The target was the bacterial ribonuclease VapC: MRRIFLDTSYLQALADERDDLHDRAVAVSESNGFYGGVTTEMVLTELLNALSNRGEYLWQVAIEIVEALRDDPNIEIIPQTTDQFENAIKFYQQRLDKGYSLTDCASMLVMKEQGLWEIMTYDRHFTQEGFNALLRDN

The starting antibody Fv, numbered sequentially along each chain, was: VH: QVQLQQSGPELVKPGASVKISCKASGYISPPNYINWVKQRPGQGLEWIGRINPEEGIINYSEKFKGKATLTADKSSSTAYMHLSSLTSVDSAVYFCARGIDLLGQPKIFDYWGQGTSVTVSS VL: DILLTQSPAILSVSPGERVSLSCRASQSVNKYLHWYQQRTNGSPRPLIKYASKLVSGIPSRFSGSGSGTDFTLNINSVESEDIADYFCQQVFSDLLTFGAGTKLELK

Folding the sequences together gives this model.
């Protein structure tokens, strides 16, 4: 089964119909057929934080998305570990001139470890590291 | 919470058509699909199809292609099902239902309308 | 189409009994199987998602198990309010299907 990494920008776009990427996120999801997903607790933390102060509606939607991802047997949520955090910081330091977030760095390392090259994101940082960012047109 | 309110009962003659509405209210988590389900008396549930009112994406069960047509009005948060060329086998209760369809994959139907009874009598 | 076969079709019980309802799929649906309850003249409501996960607000006497083709809904001590029809649903394929249901009734 094809497995795709799910990034914060994708999950935010799904949650908020007013997000500039909402229609694209839905369309790309529909066009990829049935697939498995991989994400991390750090991504889910980022999502919940991003939507925590944008009103009660988006607060509730963010919780519902997290619970739906946790419920889905085809979605793997990689737990946060000290080793992952420390390795992400090392990668973050090695890319100071790129402006990557720690979450981006952690996600890229998980993707490499799992052999994943496709990610639901618009973030060009992933294309800069050789990943296929599925929310971007080439 | 989400509430789905359906239009009232229909009593019609064979060969007629009906249009059933399903109005959504409350917090609606995107992406959002409205599913339609048929239940004949004393029988189980049959999935008819679904529509994403926002994106206009429609999927039909093969059995109901040509019988059912799904439409939606995004501005009123209302989905519609048109049933054509009605016969006695179309007499049933019709439900709308929705859920969070994350990742473009069908999910549990977490909220259901109250049902619309359609009776086709000669 | 993935066929879901529920058994028994009708189950007569007394309050306090433990019951098990079966749903069998014609091919593997992994854990993409849901259970719904429908009381007389009511709309279906979700009970169990993804074979075994209890829906919020559903009493803990309900549980589900299984994966692949064989699934079970359990009620560990039936109450009078549990008298209803029970349906399984698979969402593994784009062509969603339901079982024919099991009617739970009082002796």
């Amino acid at each position: 089964m094809r497995r795709i990494f799910l990034d914060t920008s994708y999950l935010q776009a799904l949650a908020d119909e007013r997000d500039d990427l909402h229609d694209r996120a839905v369309a790309v999801s529909e066009s990829n057929g049935f697939y498995g997903g991989v994400t991390t607790e750090m991504v889910l933390t980022e999502l919940l934080n991003a939507l925590s102060n944008r009103g009660e509606y988006l607060w509730q939607v963010a919780i519902e998305i997290v619970e739906a991802l946790r419920d889905d047997p085809n979605i793997e949520i990689i737990p946060q570990t000290t080793d992952q955090f420390e390795n992400a910081i090392k990668f973050y330091q090695q890319r100071l001139d790129k402006g990557y977030s720690l979450t981006d760095c952690a996600s890229m390392l998980v993707m490499k470890e799992q052999g994943l090259w496709e990610i639901m994101t618009y973030d060009r940082h992933f294309t800069q590291e050789g990943f296929n960012a599925l929310l971007r047109d080439n | 919470q989400v509430q789905l309110q359906q239009s009232g009962p229909e009593l019609v003659k064979p060969g007629a058509s009906v249009k059933i509405s399903c109005k959504a209210s409350g917090y609606i988590s995107p992406p959002n699909y409205i599913n339609w389900v048929k239940q004949r008396p004393g029988q189980g549930l049959e999935w008819i199809g679904r529509i994403n009112p926002e994106e206009g994406i429609i999927n039909y069960s093969e059995k109901f292609k040509g019988k059912a047509t799904l439409t939606a009005d995004k501005s009123s948060s209302t989905a519609y099902m048109h049933l054509s060329s009605l016969t006695s086998v179309d007499s049933a209760v019709y439900f709308c239902a929705r859920g969070i369809d994350l990742l473009g994959q069908p999910k549990i139907f977490d909220y259901w309308g109250q049902g619309t009874s359609v009776t086709v009598s000669s | 189409d993935i066929l879901l076969t529920q058994s028994p079709a009708i189950l007569s019980v007394s309050p306090g009994e433990r019951v098990s309802l079966s749903c069998r799929a014609s091919q593997s649906v992994n854990k993409y199987l849901h259970w719904y309850q429908q009381r007389t003249n009511g709309s279906p409501r979700p009970l169990i998602k993804y074979a075994s996960k209890l829906v919020s607000g559903i009493p803990s006497r309900f549980s589900g198990s299984g994966s692949g083709t064989d699934f079970t809904l359990n009620i560990n001590s039936v109450e009078s309010e549990d008298i209803a029809d029970y349906f399984c649903q698979q969402v593994f394929s784009d062509l969603l299907t339901f079982g024919a249901g099991t009617k739970l009734e009082l002796k």

All structures and binding effects described here were computed, not measured.

The first variant combined light Tyr32Leu, Lys53Arg and Phe92Ser. Light Tyr32 had hydrogen-bonded to target Asp72 and Asn74, while light Lys53 and Phe92 lay against target Asp71 and Phe34, respectively. Predicted affinity went down, and the starting design was kept. The arginine gained a salt bridge to target Asp71, but the leucine held only target Pro73 and the serine hardly reached Phe34. Losing both aromatic rings probably outweighed the new charge pair.

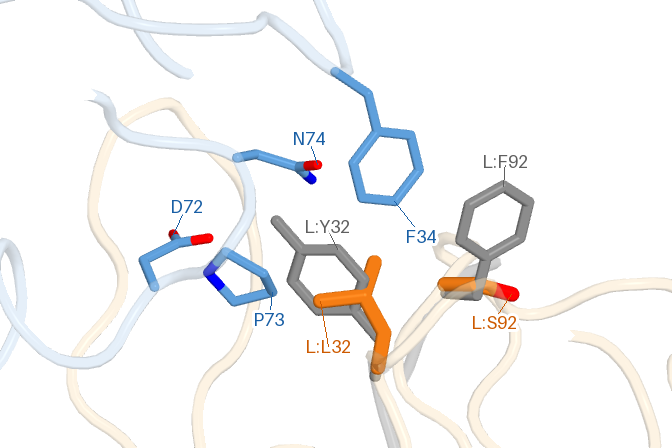
Light Tyr32Leu and Phe92Ser, old side chains in gray and new in orange, with target Phe34, Asp72, Pro73 and Asn74 in blue. In every panel, a dashed line is a polar contact in that particular model; the text counts only contacts that most of the models share.

Heavy Pro30Ile, Glu55His, Leu102Trp and Gly104Asn came next. On the target, the proline had touched Ala15 and Glu17, the glutamate Asp23 and Val26, and the leucine Leu14, Ile65 and Leu69; the glycine made little contact. Modelled affinity stood below that of the starting design. The tryptophan traded target Leu69 for Ala68, the asparagine reached target Glu30, and the isoleucine sat loosely. The larger side chains may have fitted the target's helices less well.

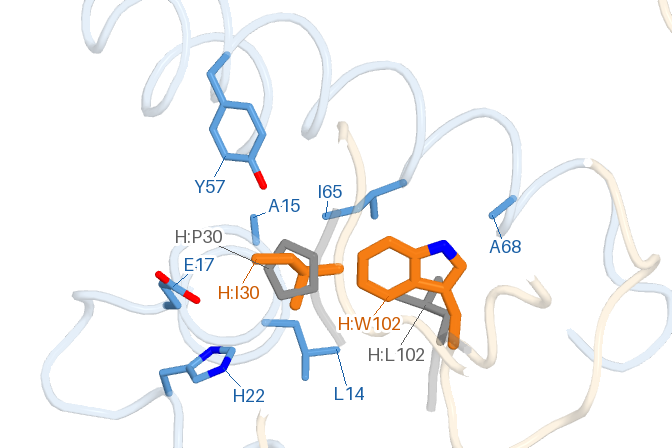
Heavy Leu102Trp and Pro30Ile with target Leu14, Ala15, Glu17, Ile65 and Ala68.

Heavy Leu103Ala and Gly104Arg replaced a leucine nestled against target Leu6, Tyr10 and Ile75 and a glycine skimming target Ser29 and Glu30. Predicted affinity was roughly maintained, and neither mutation was kept. The alanine gave up most of the packing, while the arginine bonded to the target's Tyr35 backbone and paired with Asp72. A polar gain may have offset a hydrophobic loss.

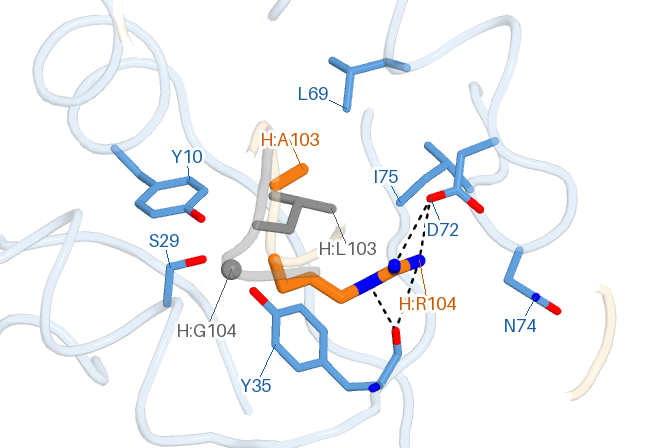
Heavy Leu103Ala and Gly104Arg with target Tyr10, Tyr35, Asp72 and Ile75.

Heavy Tyr27Trp, Ile28Ala and Ile57Gln were joined by light Tyr50Gln. The old heavy residues had contacted target Tyr57, Gln60 and Glu30, and the light tyrosine had covered target Asp71, Asp72 and Pro73. Predicted binding was severely impaired. The variant could not be placed reliably on the target, so no contacts explained the drop.

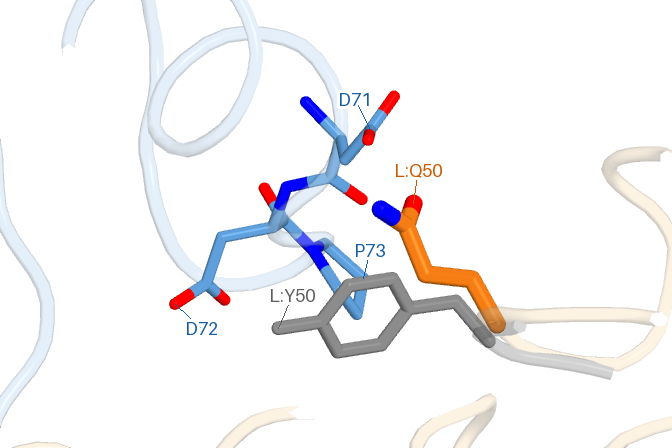
Light Tyr50Gln, overlaid on the earlier design's pose, with target Asp71, Asp72 and Pro73.

Heavy Asp101Tyr and Gln105Arg altered CDR-H3. The aspartate had lacked a stable partner, while the glutamine touched target Phe34 and bonded to the Tyr35 backbone. Predicted affinity went up, making this the best design so far and the base for further mutations. The tyrosine rested on target Glu30, and the arginine kept the Phe34 contact without the backbone bond. Removing a negative charge and adding a positive one plausibly suited this acidic surface.

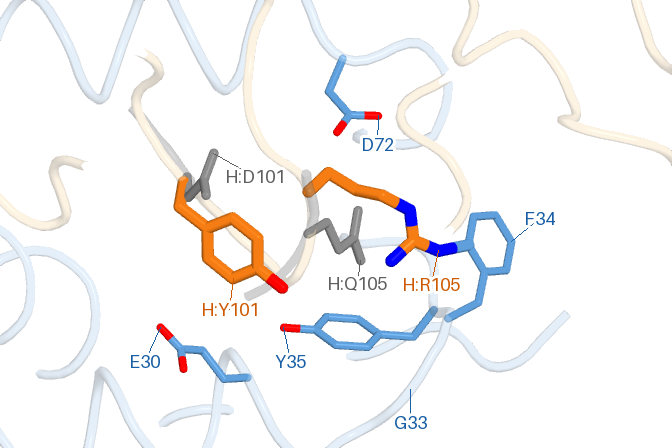
Heavy Gln105Arg and Asp101Tyr with target Glu30, Phe34, Tyr35 and Asp72.

Heavy Pro31Ile, Ile57Met and Leu103Ile followed. The proline had grazed target Leu14, the isoleucine had grazed target Val26 and Glu30, and the leucine lay against target Leu6, Tyr35 and Ile75. Computed affinity stood above that of the best design so far, and all three were carried forward. Heavy Ile31 reached target Glu64 and Ile65, heavy Ile103 fitted against target Leu6, Tyr10 and Ile75, and the methionine remained loose. Better packing was a likely cause, though no mutation was tested alone.

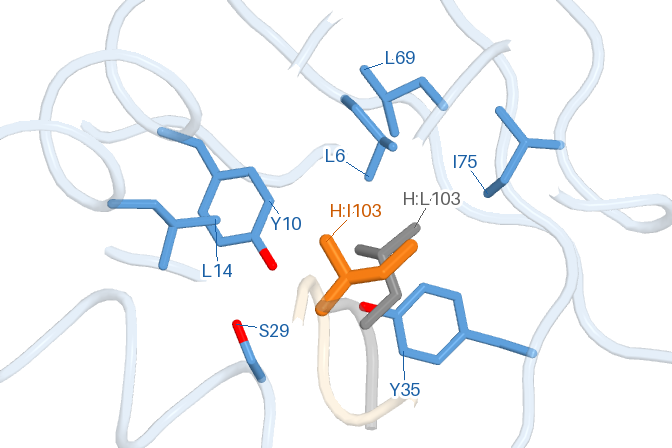
Heavy Leu103Ile with target Leu6, Tyr10, Tyr35 and Ile75.

Heavy Tyr101Arg and Arg105Tyr were combined with light Lys49Ser. By now heavy Tyr101 only brushed target Glu30, heavy Arg105 paired with target Asp72 and bonded to the Tyr35 backbone, and light Lys49 paired with target Asp71. Relative to the best design so far, predicted affinity decreased sharply. None of the replacements made firm contact, and losing both salt bridges to the acidic patch was the probable cause.

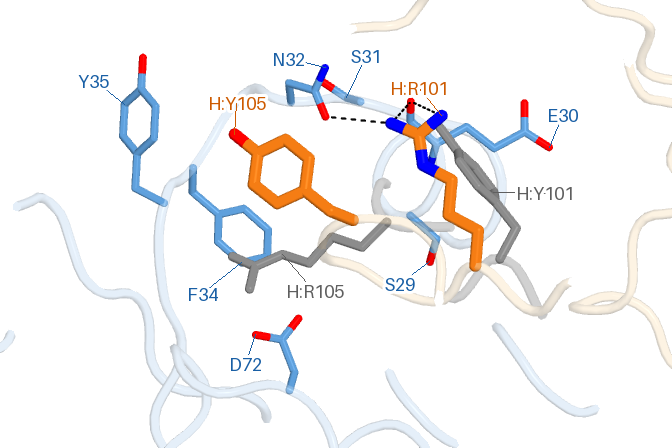
Heavy Arg105Tyr and Tyr101Arg with target Glu30, Phe34, Tyr35 and Asp72.

Another variant carried heavy Ser29Glu and Gly104Lys with light Tyr50Phe. The serine had hydrogen-bonded to target Glu64, the glycine had skimmed target Ser29, and the tyrosine covered target Asp71 through Pro73. Modelled binding was impaired. The lysine bonded to the target backbone at Glu30 and Asn32, but the serine's bond vanished and the phenylalanine missed target Asp72. Target Glu64 may also have repelled the new glutamate.

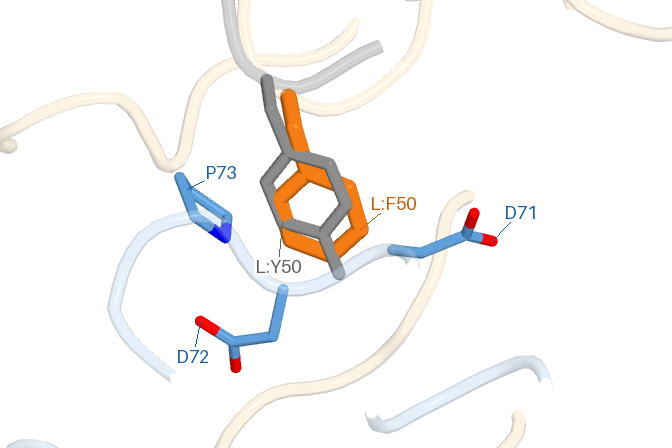
Light Tyr50Phe with target Asp71, Asp72 and Pro73.

Heavy Glu54Pro and Arg105Trp were tried with light Lys49Arg and Tyr50Lys. The glutamate had sat near the like charge of target Glu17, while the other three engaged the target stretch from Asp71 to Pro73. Predicted affinity went down steeply. No dependable model of the complex emerged, so disruption around that stretch was only a guess at the cause.

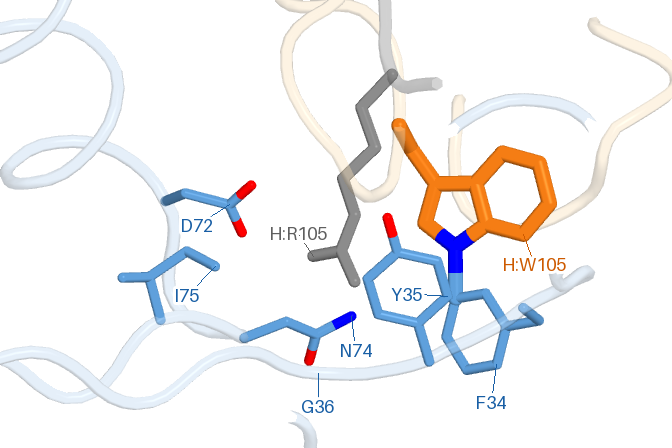
Heavy Arg105Trp with target Phe34, Tyr35 and Asp72.

Heavy Ser29Ala and light Asn30Gly changed residues that had hydrogen-bonded to target Glu64 and Asn74, respectively. Expected affinity stood below that of the best design so far. The alanine touched only target Val61, and the glycine had no lasting contact. These small polar side chains appeared to contribute through their hydrogen bonds, although their shares could not be separated.

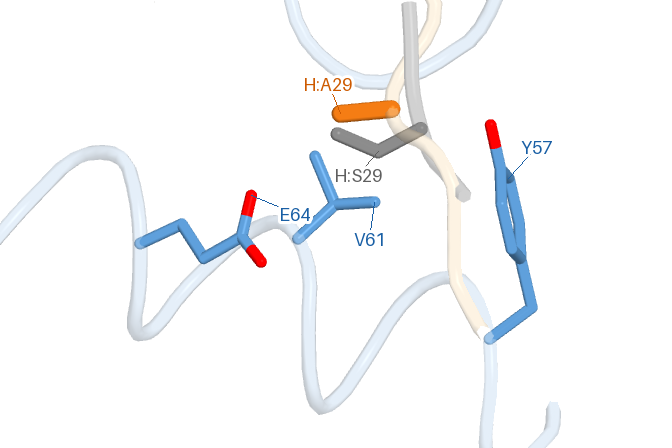
Heavy Ser29Ala with target Tyr57, Val61 and Glu64.

Heavy Tyr27Lys and light Tyr32Ile replaced two tyrosines. The heavy one had touched target Gln60 and bonded to Glu64; the light one lay on target Phe34 and Pro73 and bonded to Asp72 and Asn74. Computed affinity decreased greatly. The lysine found a salt bridge with target Glu17, but the isoleucine made only glancing contact. Neither apparently matched tyrosine's combination of a broad ring and a hydroxyl.

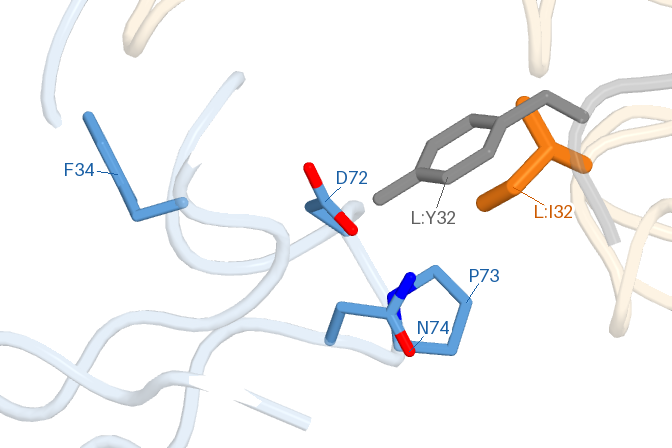
Light Tyr32Ile with target Phe34, Asp72, Pro73 and Asn74.

Heavy Ser29Val and Arg105Lys came with light Tyr32Asn. The serine had bonded to target Glu64, and the arginine and tyrosine had both held target Phe34 and Asp72. Predicted binding was badly impaired. The valine kept only target Val61, the asparagine kept only a bond to target Asn74, and the lysine formed no salt bridge. Charge alone seemed insufficient at heavy position 105, perhaps because lysine lacks arginine's reach and flat, hydrogen-bonding tip.

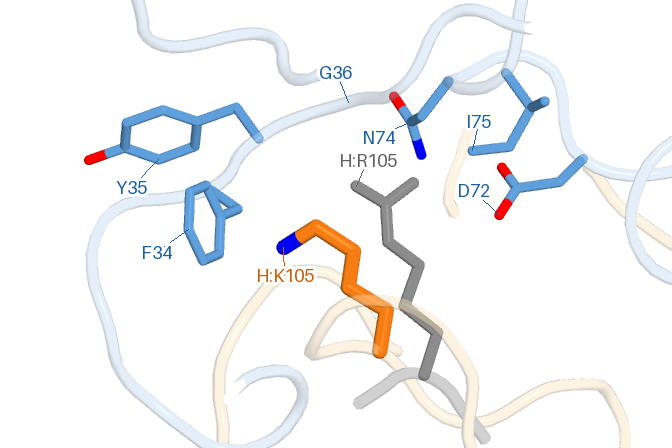
Heavy Arg105Lys with target Phe34, Tyr35, Asp72 and Asn74.

Heavy Glu54Val, Glu55Asp, Met57Lys and Pro106Asn were made together. Heavy Glu54 had sat near target Glu17, heavy Glu55 bonded to target His22, the methionine grazed target Val26 and Glu30, and the proline had no stable partner. Predicted affinity went up, and all four were carried forward. The valine rested against target Glu17, the aspartate kept the His22 bond, and the lysine paired with target Asp23 while lying on Val26. The asparagine stayed unengaged. Relief of repulsion and a new salt bridge offered a plausible joint explanation.

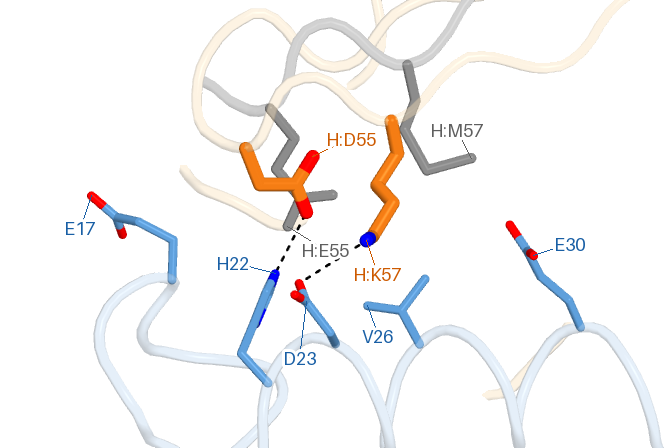
Heavy Glu55Asp and Met57Lys with target His22, Asp23 and Val26.

Heavy Tyr27Trp and light Phe92Tyr swapped aromatic rings. The tyrosine had contacted target Tyr57, Gln60, Val61 and Glu64, and the phenylalanine target Phe34. Modelled affinity stood about level with that of the best design so far, which was retained. Both new rings kept the same partners, including a hydrogen bond to target Glu64, suggesting that these positions tolerated other aromatics.

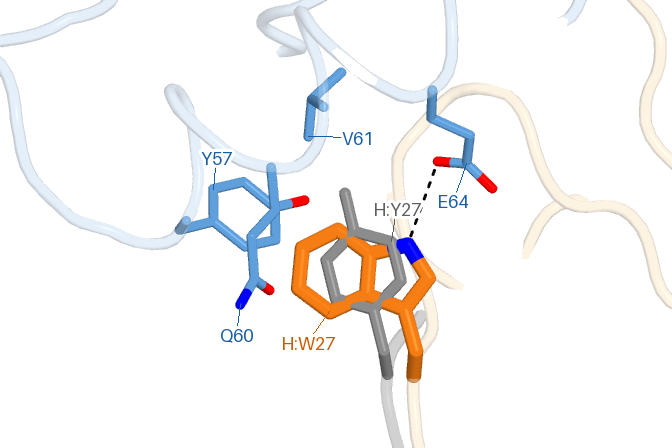
Heavy Tyr27Trp with target Tyr57, Gln60, Val61 and Glu64.

Light Lys53Arg and Phe92Tyr changed a lysine bonded to the backbone of target Asp71 and the ring on target Phe34. Predicted affinity was essentially maintained, and the mutations were not adopted. Both contacts survived, and the arginine added a salt bridge to target Asp71. That bridge may have offered little because light Lys49 already paired with the same aspartate.

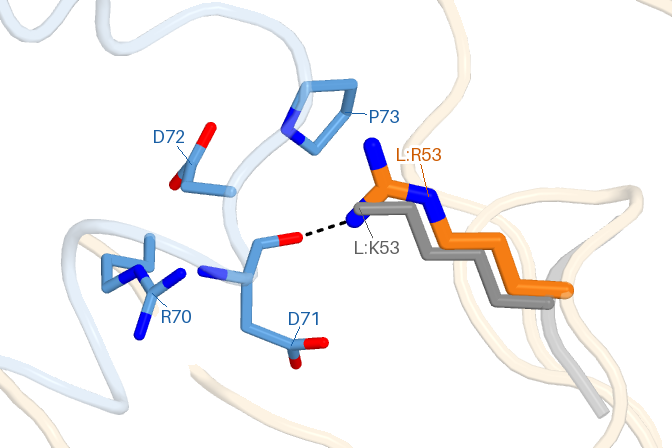
Light Lys53Arg with target Arg70, Asp71, Asp72 and Pro73.

The best design overall, predicted to bind far better than the start, carried heavy Pro31Ile, Glu54Val, Glu55Asp, Ile57Lys, Asp101Tyr, Leu103Ile, Gln105Arg and Pro106Asn with an unchanged light chain: VH: QVQLQQSGPELVKPGASVKISCKASGYISPINYINWVKQRPGQGLEWIGRINPVDGKINYSEKFKGKATLTADKSSSTAYMHLSSLTSVDSAVYFCARGIYLIGRNKIFDYWGQGTSVTVSS VL: DILLTQSPAILSVSPGERVSLSCRASQSVNKYLHWYQQRTNGSPRPLIKYASKLVSGIPSRFSGSGSGTDFTLNINSVESEDIADYFCQQVFSDLLTFGAGTKLELK

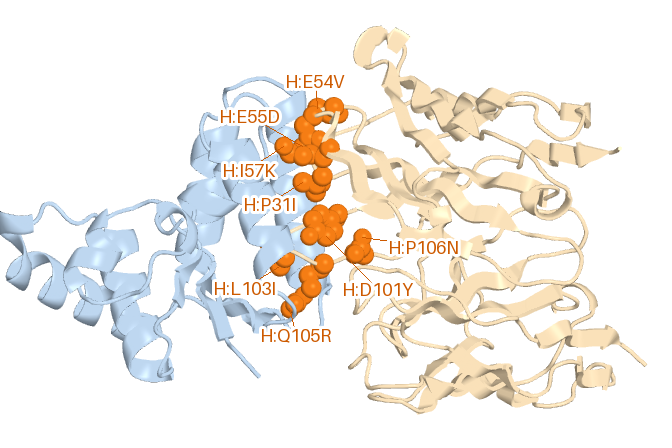
The final complex, with the target pale blue, the binder pale orange and side chains that differ from the start as orange spheres.

The predictions favored a hydrophobic center flanked by positive charges. Aliphatic side chains at heavy positions 102 and 103 suited the target patch of Leu6, Tyr10, Leu14, Ile65, Leu69 and Ile75. Heavy Arg105, heavy Lys107 and light Lys49 matched target Asp71 and Asp72, while a neutral heavy position 54 and a lysine at heavy 57 suited target Glu17 and Asp23. The models also favored tyrosines at light 32 and 50, aromatic rings at heavy 27 and light 92, and small hydrogen-bonding residues at heavy 29 and light 30. Because mutations came in groups, these preferences remained inferences. The changes to avoid were those that recurred in variants with weaker predicted binding: replacing light Tyr32 or Tyr50, removing the hydroxyl of heavy Ser29, and giving up light Lys49 or heavy Arg105.